# Design review: a minibinder against TonB

Target, the energy transducer TonB from Betaproteobacteria (possibly a single domain of it): MPAQTRAPAVVAEAAPQTVPAVAATASVAPAEAAPPVRPQGDVLAAYRQHLTELFARGYEYPRIAALRGWEGEVRLRLKVARRGNLLGIALDRSSGFDVLDQHAQSLLSSYGDLPPLPEALEASEIQVIVPINYKLRKTT

Starting binder, a 90-residue minibinder: SRKEEILEEIMDIYEDELSKHFPERERNRIESRHLSKLMQLSERELERYYRNLLRIYRSGDFRRFVEFLAEFSRRQGNEEFAEELMAALQ

Structure prediction before any mutation:
């Protein structure tokens, strides 16, 4: 009989931390018999933080913007459905540079499906504001 | 790429010409807005734009330079920005 060689042998490198925090409002009937559920605001904020960390990884800085030293924060308003499909992107706050704003929107559009909404989140779709920070590291 | 090289040449012209007349904040705003639209042009369209821009730049006529930029903004559907550019001439 073959040994159990089909078990995964490699632990993928992982982001070591998640900080769950979500902002949402919910009407809760008083219930003293059940344990408290996680507040919807905390769940939503955790998802938002997860997206923020996801988009901070490894994106290419637009070459000409880098050569010009253009920096700033783009804030995008995302509409995300339960399964992680991106229903819409809107510019919530400009970085001050149209090319950075456009790059951020293109980055998210090309990303494909986002992580599904957490099961603890009651909404079937949400809007979140996600910052994308364009910062150049000084060289030389 | 060929398009990136042309875009860099265009933006060098923008920076040189606009810096003579605009503070850095306004120059950057104009440059970034036009760059976002110029990146959407085909290589052929971009080469045509570059050659016209270069001819006007070499003439030293700043009024014609700004008029050329405003015309591009109008063709991209941004009449308000085109008017803003023209207002900066006076």
């Amino acid at each position: 009989m073959p040994a159990q060689t089909r078990a995964p042998a490699v632990v993928a490198e992982a982001a070591p931390q998640t900080v769950p925090a979500v902002a949402a409002t919910a009407s809760v009937a008083p219930a003293e018999a059940a344990p408290p559920v996680r507040p919807q605001g905390d769940v939503l904020a955790a998802y938002r933080q997860h997206l923020t960390e996801l988009f901070a990884r490894g994106y290419e800085y637009p070459r000409i913007a880098a050569l010009r030293g253009w920096e700033g924060e783009v804030r995008l308003r995302l509409k995300v459905a339960r399964r992680g499909n991106l229903l819409g992107i809107a510019l919530d706050r400009s970085s001050g540079f149209d090319v950075l704003d456009q790059h951020a929107q293109s980055l998210l559009s090309s990303y494909g499906d986002l992580p599904p909404l957490p099961e603890a989140l009651e909404a079937s779709e949400i809007q979140v504001i996600v910052p994308i920070n364009y910062k150049l590291r000084k060289t030389t | 790429s060929r398009k990136e090289e042309i875009l860099e040449e265009i933006m060098d012209i923008y920076e040189d010409e606009l810096s003579k007349h605009f503070p850095e904040r306004e120059r950057n705003r104009i440059e970034s807005r036009h760059l976002s639209k110029l990146m959407q042009l085909s290589e052929r369209e971009l080469e045509r734009y570059y050659r016209n821009l270069l001819r006007i730049y070499r003439s030293g006529d700043f009024r014609r330079f700004v008029e050329f930029l405003a015309e591009f903004s109008r063709r991209q559907g941004n009449e308000e920005f085109a008017e803003e550019l023209m207002a900066a001439l006076q």

The site combines target Arg63, Ile64, Arg68, Asp98 and Val99, in helices, with Trp70 and Phe97, in loops. Binder helix 1 lies along Arg63, Ile64 and Arg68, while helix 2 reaches across to Trp70 and the stretch from Phe97 to Val99. Every structure, gain, loss and tie described here is a computational estimate, not a measurement.

All mutations are in the binder. Each trial is compared with the parent, the best design up to that point.

## Trial 1: p.Ser32Asn/p.Gln40Thr

For p.Ser32Asn/p.Gln40Thr, predicted binding is level with the parent, which stays. In helix 2, Asn32 keeps serine's contact with target Phe97 and its hydrogen bond to the Asp98 backbone, but leaves Trp70. Binder Arg33 loses its salt bridge to Asp98, and Thr40 gives up a marginal contact with target Gln102. A compact polar replacement appears tolerable at 32.

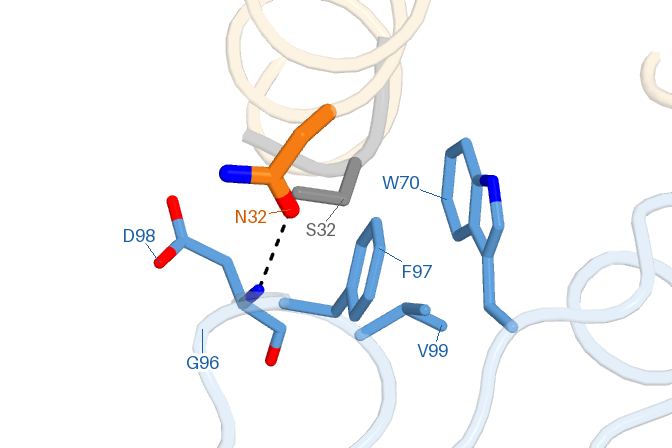
The p.Ser32Asn mutation beside target Trp70, Phe97 and Asp98, with the old side chain gray, the new one orange and target residues blue. Throughout, dashed lines are the polar contacts of just the one model drawn; a bond that most other predictions lack is treated as absent in the text.

## Trial 2: p.Ser32Gln/p.Arg33Met

The p.Ser32Gln/p.Arg33Met variant likely binds far more loosely than the parent and is dropped. It cannot be placed reliably on the target. Glutamine may be too long for serine's place against target Trp70 and Phe97, and methionine cannot form a salt bridge with Asp98, but the two effects are not separated.

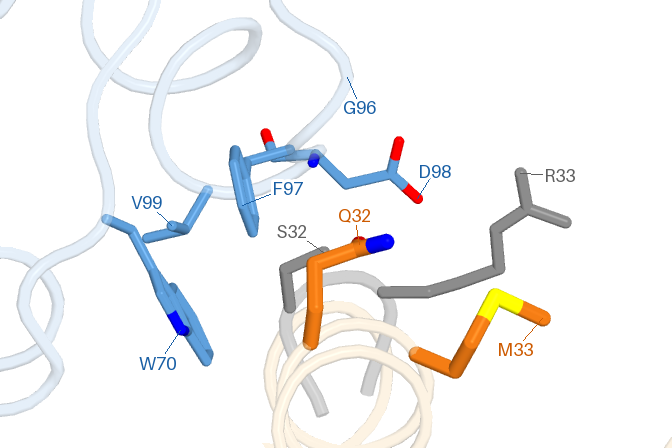
The p.Ser32Gln/p.Arg33Met mutations with target Trp70, Phe97 and Asp98.

## Trial 3: p.Glu15Lys/p.Leu35Gly

The change to p.Glu15Lys/p.Leu35Gly greatly loosens the predicted hold, so the parent stays. No dependable binding arrangement emerges. Lys15, in helix 1, puts a positive charge where glutamate pairs with target Arg68. Gly35, in helix 2, removes the side chain covering target Ile64 and Val99 and is a poor helix former. Either could account for the loss.

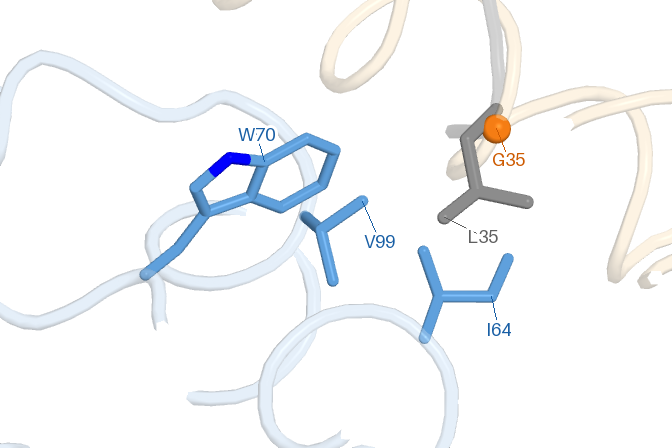
The p.Leu35Gly mutation with target Ile64, Trp70 and Val99.

## Trial 4: p.Glu31Met/p.Gln40Leu

The binder bearing p.Glu31Met/p.Gln40Leu outperforms the parent in predicted binding and replaces it. In helix 2, Met31 trades glutamate's salt bridge to target Arg68 for packing against that residue, and still touches Trp70. A flexible nonpolar chain plausibly suits the indole ring and arginine's hydrocarbon stem. Binder Met11 loses a backbone hydrogen bond with Arg68. Leu40 has no lasting target contact, although a contribution from it cannot be excluded.

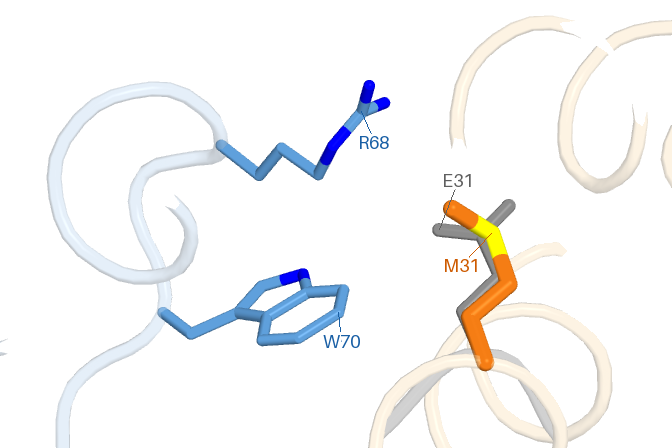
The p.Glu31Met mutation with target Arg68 and Trp70.

## Trial 5: p.Glu15Asp/p.Arg25Glu/p.Lys37Arg

With p.Glu15Asp/p.Arg25Glu/p.Lys37Arg, the binder is predicted to hold the target about as firmly, and the parent stays. The shorter Asp15 still forms the salt bridge with target Arg68 and also rests against it, suggesting that either acid can serve. Positions 25 and 37, in helix 2, stay clear of the target.

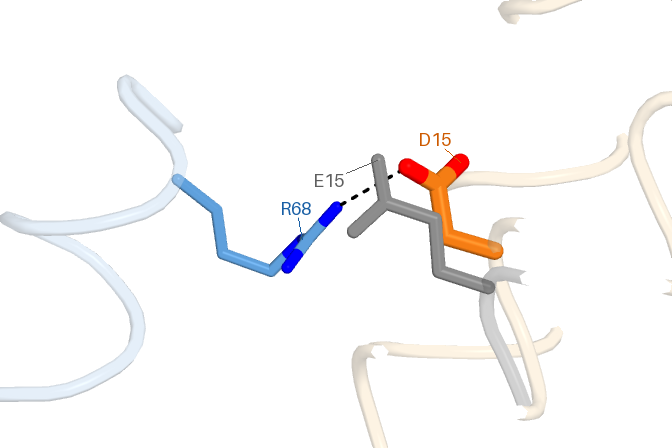
The p.Glu15Asp mutation with target Arg68.

## Trial 6: p.Glu8Lys/p.Glu15Asp

For p.Glu8Lys/p.Glu15Asp, the computed result is weaker binding, and the variant is set aside. In helix 1, Lys8 touches target Leu67 where glutamate touches Ile64. Asp15 keeps its salt bridge to target Arg68, but binder Asp12 loses its own, and binder Leu7 and Leu35 lose hydrophobic contacts. Since Asp15 is tolerated in trial 5, the likelier cause is lysine's positive charge on a helix facing target arginines.

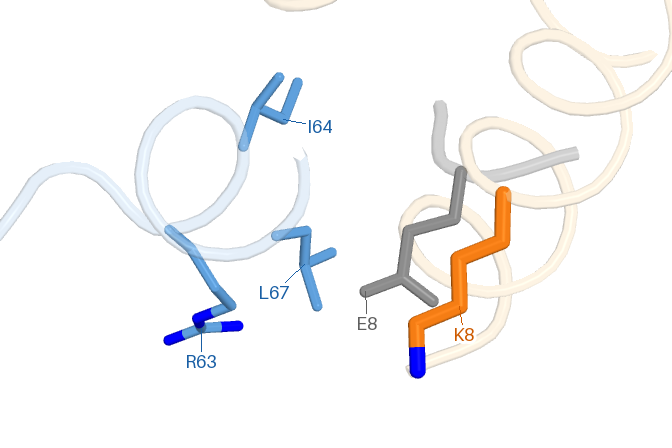
The p.Glu8Lys mutation with target Arg63, Ile64 and Leu67.

## Trial 7: p.Glu15Ala/p.Ser32Gln/p.Leu35Asp

The p.Glu15Ala/p.Ser32Gln/p.Leu35Asp variant is likely a much looser binder and is not kept. Its position on the target is uncertain. Ala15 cannot pair with target Arg68, Gln32 may crowd Trp70 and Phe97, and Asp35 would put a charge against hydrophobic Ile64 and Val99. The loss cannot be assigned to any one of them.

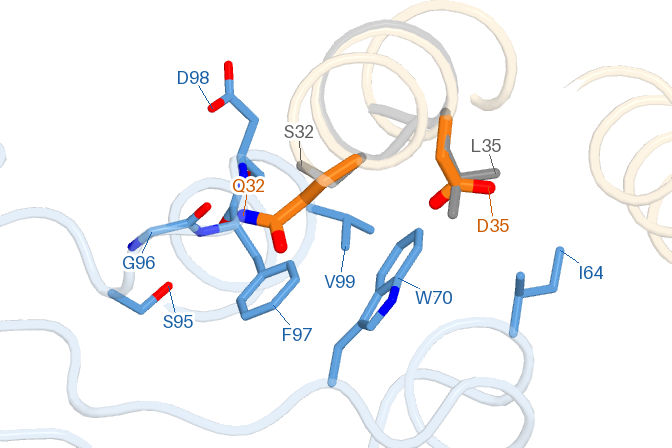
The p.Ser32Gln/p.Leu35Asp mutations, laid onto the parent's pose, with target Ile64, Trp70, Phe97 and Val99.

## Trial 8: p.Glu4Asp/p.Asn28Glu

Changing to p.Glu4Asp/p.Asn28Glu loosens the modelled hold, and the parent stays. Asn28, in helix 2, hydrogen-bonds to target Trp70 and lies against both Trp70 and Phe97. Glu28 loses the bond and only grazes the rings, perhaps because a charge is poorly suited to this aromatic surface. Position 4, in helix 1, remains marginal near target Arg63.

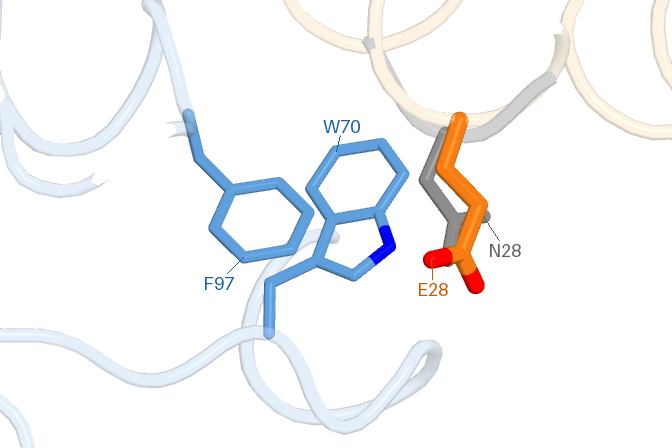
The p.Asn28Glu mutation with target Trp70 and Phe97.

## Trial 9: p.Met11Leu/p.Arg33Phe

The binder bearing p.Met11Leu/p.Arg33Phe underperforms the parent in predicted binding and is dropped. In helix 1, Leu11 settles against target Arg68, where methionine only brushes Ile64 and Arg68. Phe33 stays against target Asp98 but gives up the salt bridge. Binder Ser32 gains a hydrogen bond to the Val99 backbone, and Leu35 reaches Trp70. With these gains offsetting the lost bridge, the contacts give no clear explanation.

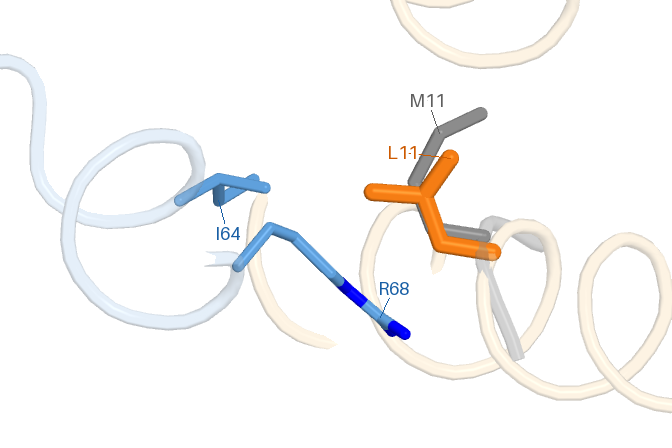
The p.Met11Leu mutation with target Ile64 and Arg68.

## Trial 10: p.Asn28Trp/p.Leu35Tyr

With p.Asn28Trp/p.Leu35Tyr, the expected hold is about as firm as the parent's, and neither mutation is kept. Trp28 loses the hydrogen bond to target Trp70 but still lies against Trp70 and Phe97. Tyr35 covers target Ile64 and Val99 as leucine does, while binder Leu7 and Ser36 lose contacts. Both positions seem to accept large rings, with no net benefit from the pair.

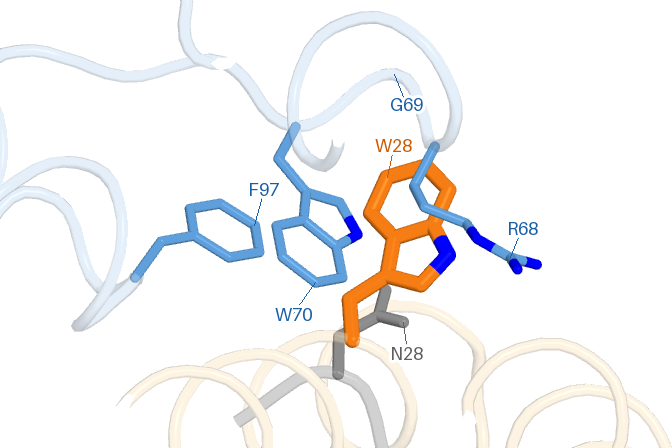
The p.Asn28Trp mutation with target Arg68, Trp70 and Phe97.

## Trial 11: p.Arg33Phe/p.Leu54Arg

For p.Arg33Phe/p.Leu54Arg, predicted binding improves, and the variant becomes the parent. Phe33 again rests against target Asp98 without a salt bridge, so that bridge appears dispensable. Position 54, in helix 3, has no steady target contact with either residue, and the contacts do not explain the gain. The contrast with trial 9 suggests that Leu11 hurts, Arg54 helps indirectly, or both.

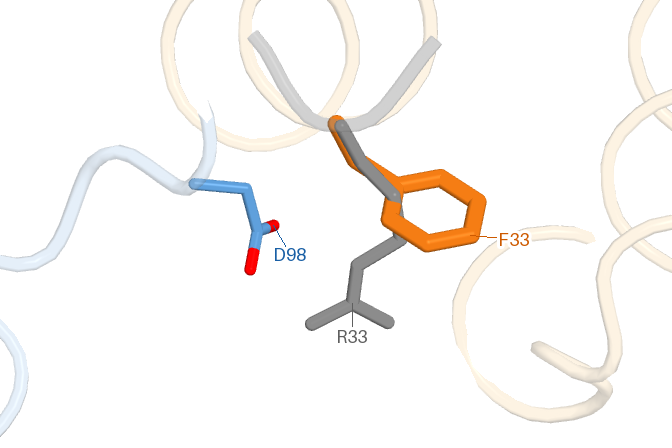
The p.Arg33Phe mutation with target Asp98.

## Trial 12: p.Glu4Phe/p.Glu26Ser/p.Met31Glu

The p.Glu4Phe/p.Glu26Ser/p.Met31Glu variant likely binds far more loosely, so the parent stays. The restored Glu31 touches target Trp70 but loses methionine's packing against Arg68, without recovering the original salt bridge. Phe4 only skims target Arg63, and position 26, in helix 2, remains out of contact. The result fits a preference for methionine at 31 without isolating it.

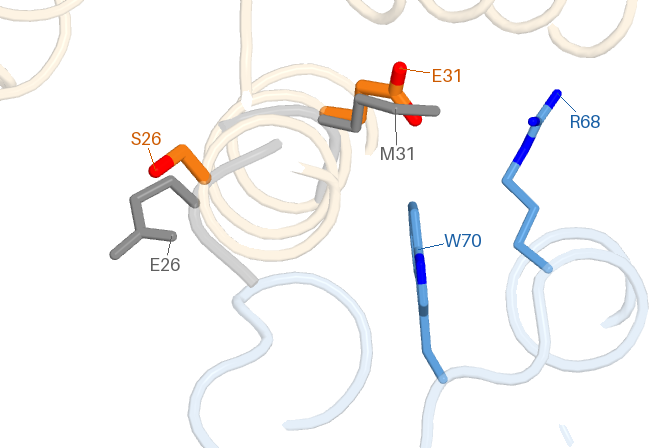
The p.Glu26Ser/p.Met31Glu mutations with target Arg68 and Trp70.

## Trial 13: p.Phe22Ile/p.Leu69Ala/p.Gln76Glu

The change to p.Phe22Ile/p.Leu69Ala/p.Gln76Glu tightens the predicted hold, and all three mutations are carried forward. Position 22 is in a loop and positions 69 and 76 are in helix 4, none steadily touching the target before or after. Binder Ser32 gains a hydrogen bond to the target Val99 backbone, but that bond also appears in losing variants. An indirect effect on the binder's fold is possible, though the contacts leave the gain unexplained.

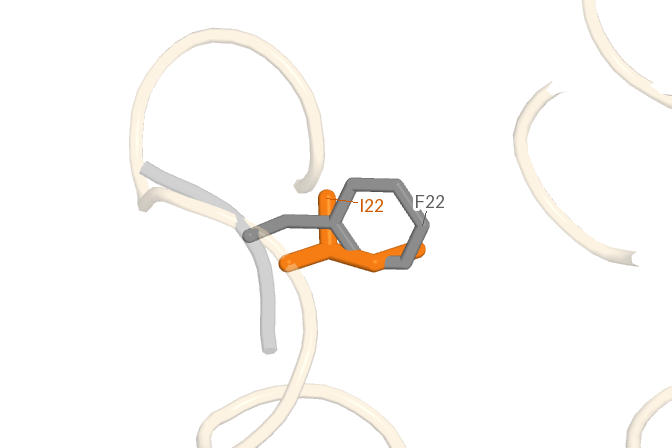
The p.Phe22Ile mutation, with no target residue near enough to be drawn.

## Trial 14: p.Glu15Tyr/p.Leu40Glu

The binder bearing p.Glu15Tyr/p.Leu40Glu falls short of the parent in computed binding and is dropped. Tyr15 lies against target Arg68 in place of the salt bridge, and binder Met11 loses its contact with that arginine. Glu40 turns a faint contact with target Gln102 into a hydrogen bond. That new bond seems not to repay the losses around Arg68.

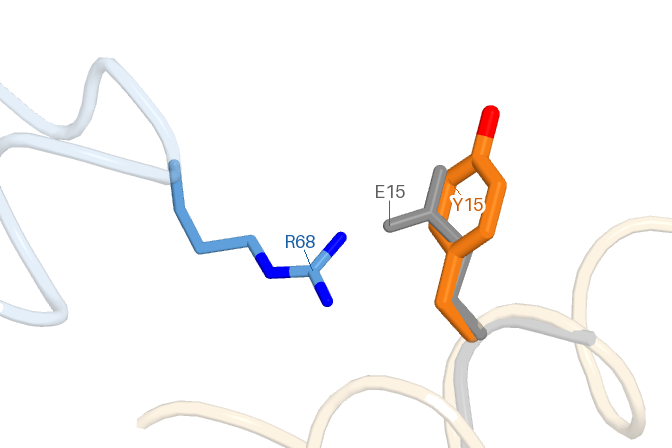
The p.Glu15Tyr mutation with target Arg68.

## Trial 15: p.Glu4Tyr/p.Glu8Val

With p.Glu4Tyr/p.Glu8Val, the binder is predicted to hold about as firmly, and the parent stays. Val8 keeps the contacts with target Ile64 and Leu67 but loses the salt bridge that Glu8 makes with Arg63 in this parent. Tyr4 lies against Arg63 and Ile64, which glutamate hardly reaches, while binder Met11 loses contact with Arg68. The added packing may offset these losses.

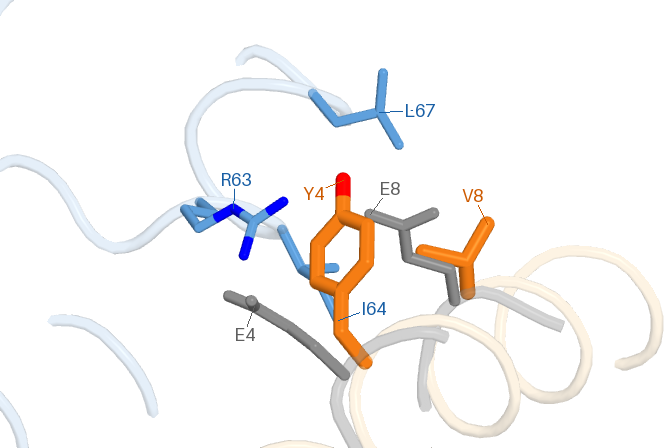
The p.Glu4Tyr/p.Glu8Val mutations with target Arg63, Ile64 and Leu67.

## Trial 16: p.Met11Phe/p.Asn28Asp

For p.Met11Phe/p.Asn28Asp, predicted binding is weaker than the parent's, and the variant is not kept. Phe11 only grazes target Ile64 and Arg68, whereas methionine rests against Arg68. Asp28 keeps the hydrogen bond to target Trp70 but loses Phe97. Both acids tried at 28 thus withdraw from Phe97, although the change at 11 may share responsibility here.

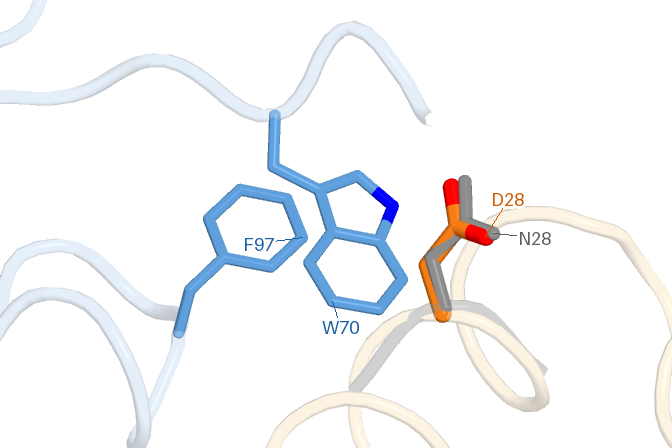
The p.Asn28Asp mutation with target Trp70 and Phe97, the parent laid onto the variant's pose.

## Trial 17: p.Glu4Phe/p.Met31Glu/p.Leu40Arg

The p.Glu4Phe/p.Met31Glu/p.Leu40Arg variant likely binds much more loosely and is dropped. It has no reliable placement on the target. Glu31 removes methionine's nonpolar surface from target Arg68 and Trp70, while Phe4 and Arg40 alter the edges near Arg63 and Gln102. Phe4 and Glu31 also occur together in trial 12, so their effects remain entangled.

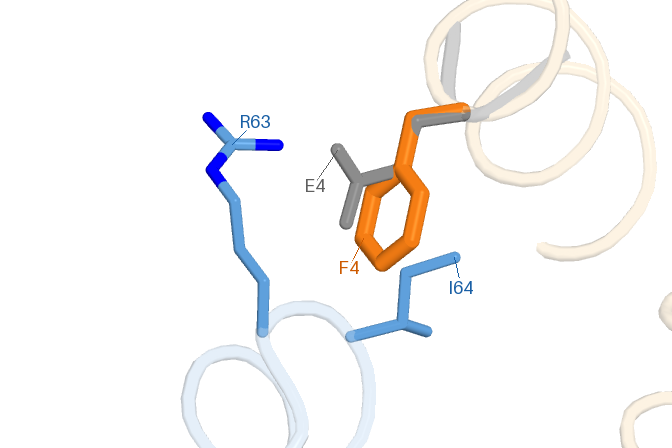
The p.Glu4Phe mutation, laid onto the parent's pose, with target Arg63 and Ile64.

## The final design and what TonB wants

The best design comes from trial 13 and carries p.Phe22Ile/p.Glu31Met/p.Arg33Phe/p.Gln40Leu/p.Leu54Arg/p.Leu69Ala/p.Gln76Glu. It is predicted to bind far better than the starting binder, with a confidently modelled interface.

Final binder: SRKEEILEEIMDIYEDELSKHIPERERNRIMSFHLSKLMLLSERELERYYRNLRRIYRSGDFRRFVEFAAEFSRREGNEEFAEELMAALQ

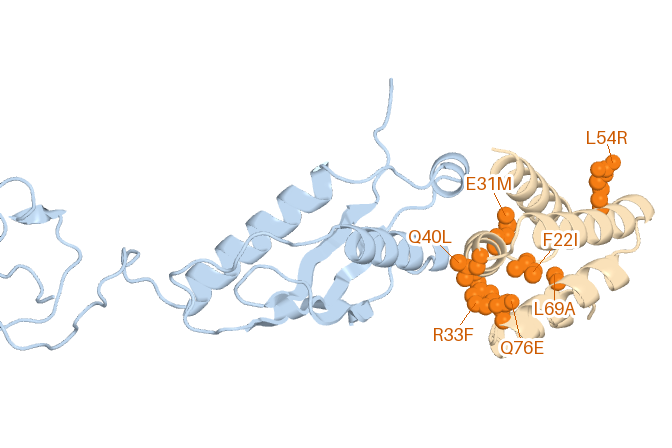
The whole final complex, with the target pale blue, the binder pale orange and side chains that differ from the start shown as orange spheres.

Because every trial combines mutations, the preferences at single positions are inferences. On binder helix 1, the predictions favor acids facing the target's arginines: Asp12 and either acid at 15 for Arg68, and Glu8 for Arg63. Valine at 8 is tolerated alongside Tyr4. Binder Leu7 covers target Ile64, and Met11, against Arg68, fares better than the variants with leucine or phenylalanine there.

On helix 2, the predictions favor uncharged side chains over the target's aromatic and hydrophobic residues. Asn28 meets Trp70 and Phe97, Met31 spans Arg68 and Trp70, and a substantial hydrophobic residue at 35, leucine or possibly tyrosine, covers Ile64 and Val99. Position 32 suits a small polar residue that can hydrogen-bond to the target backbone at Asp98 and Val99. Binder Arg29 and Ser36 add hydrogen bonds involving target Gly96 and Gln102, and Phe33 suggests that Asp98 needs no charged partner.

The predictions argue against lysine at 8, removing the acid at 15, acids at 28, glutamine at 32, glycine or aspartate at 35, and glutamate at 31 combined with phenylalanine at 4.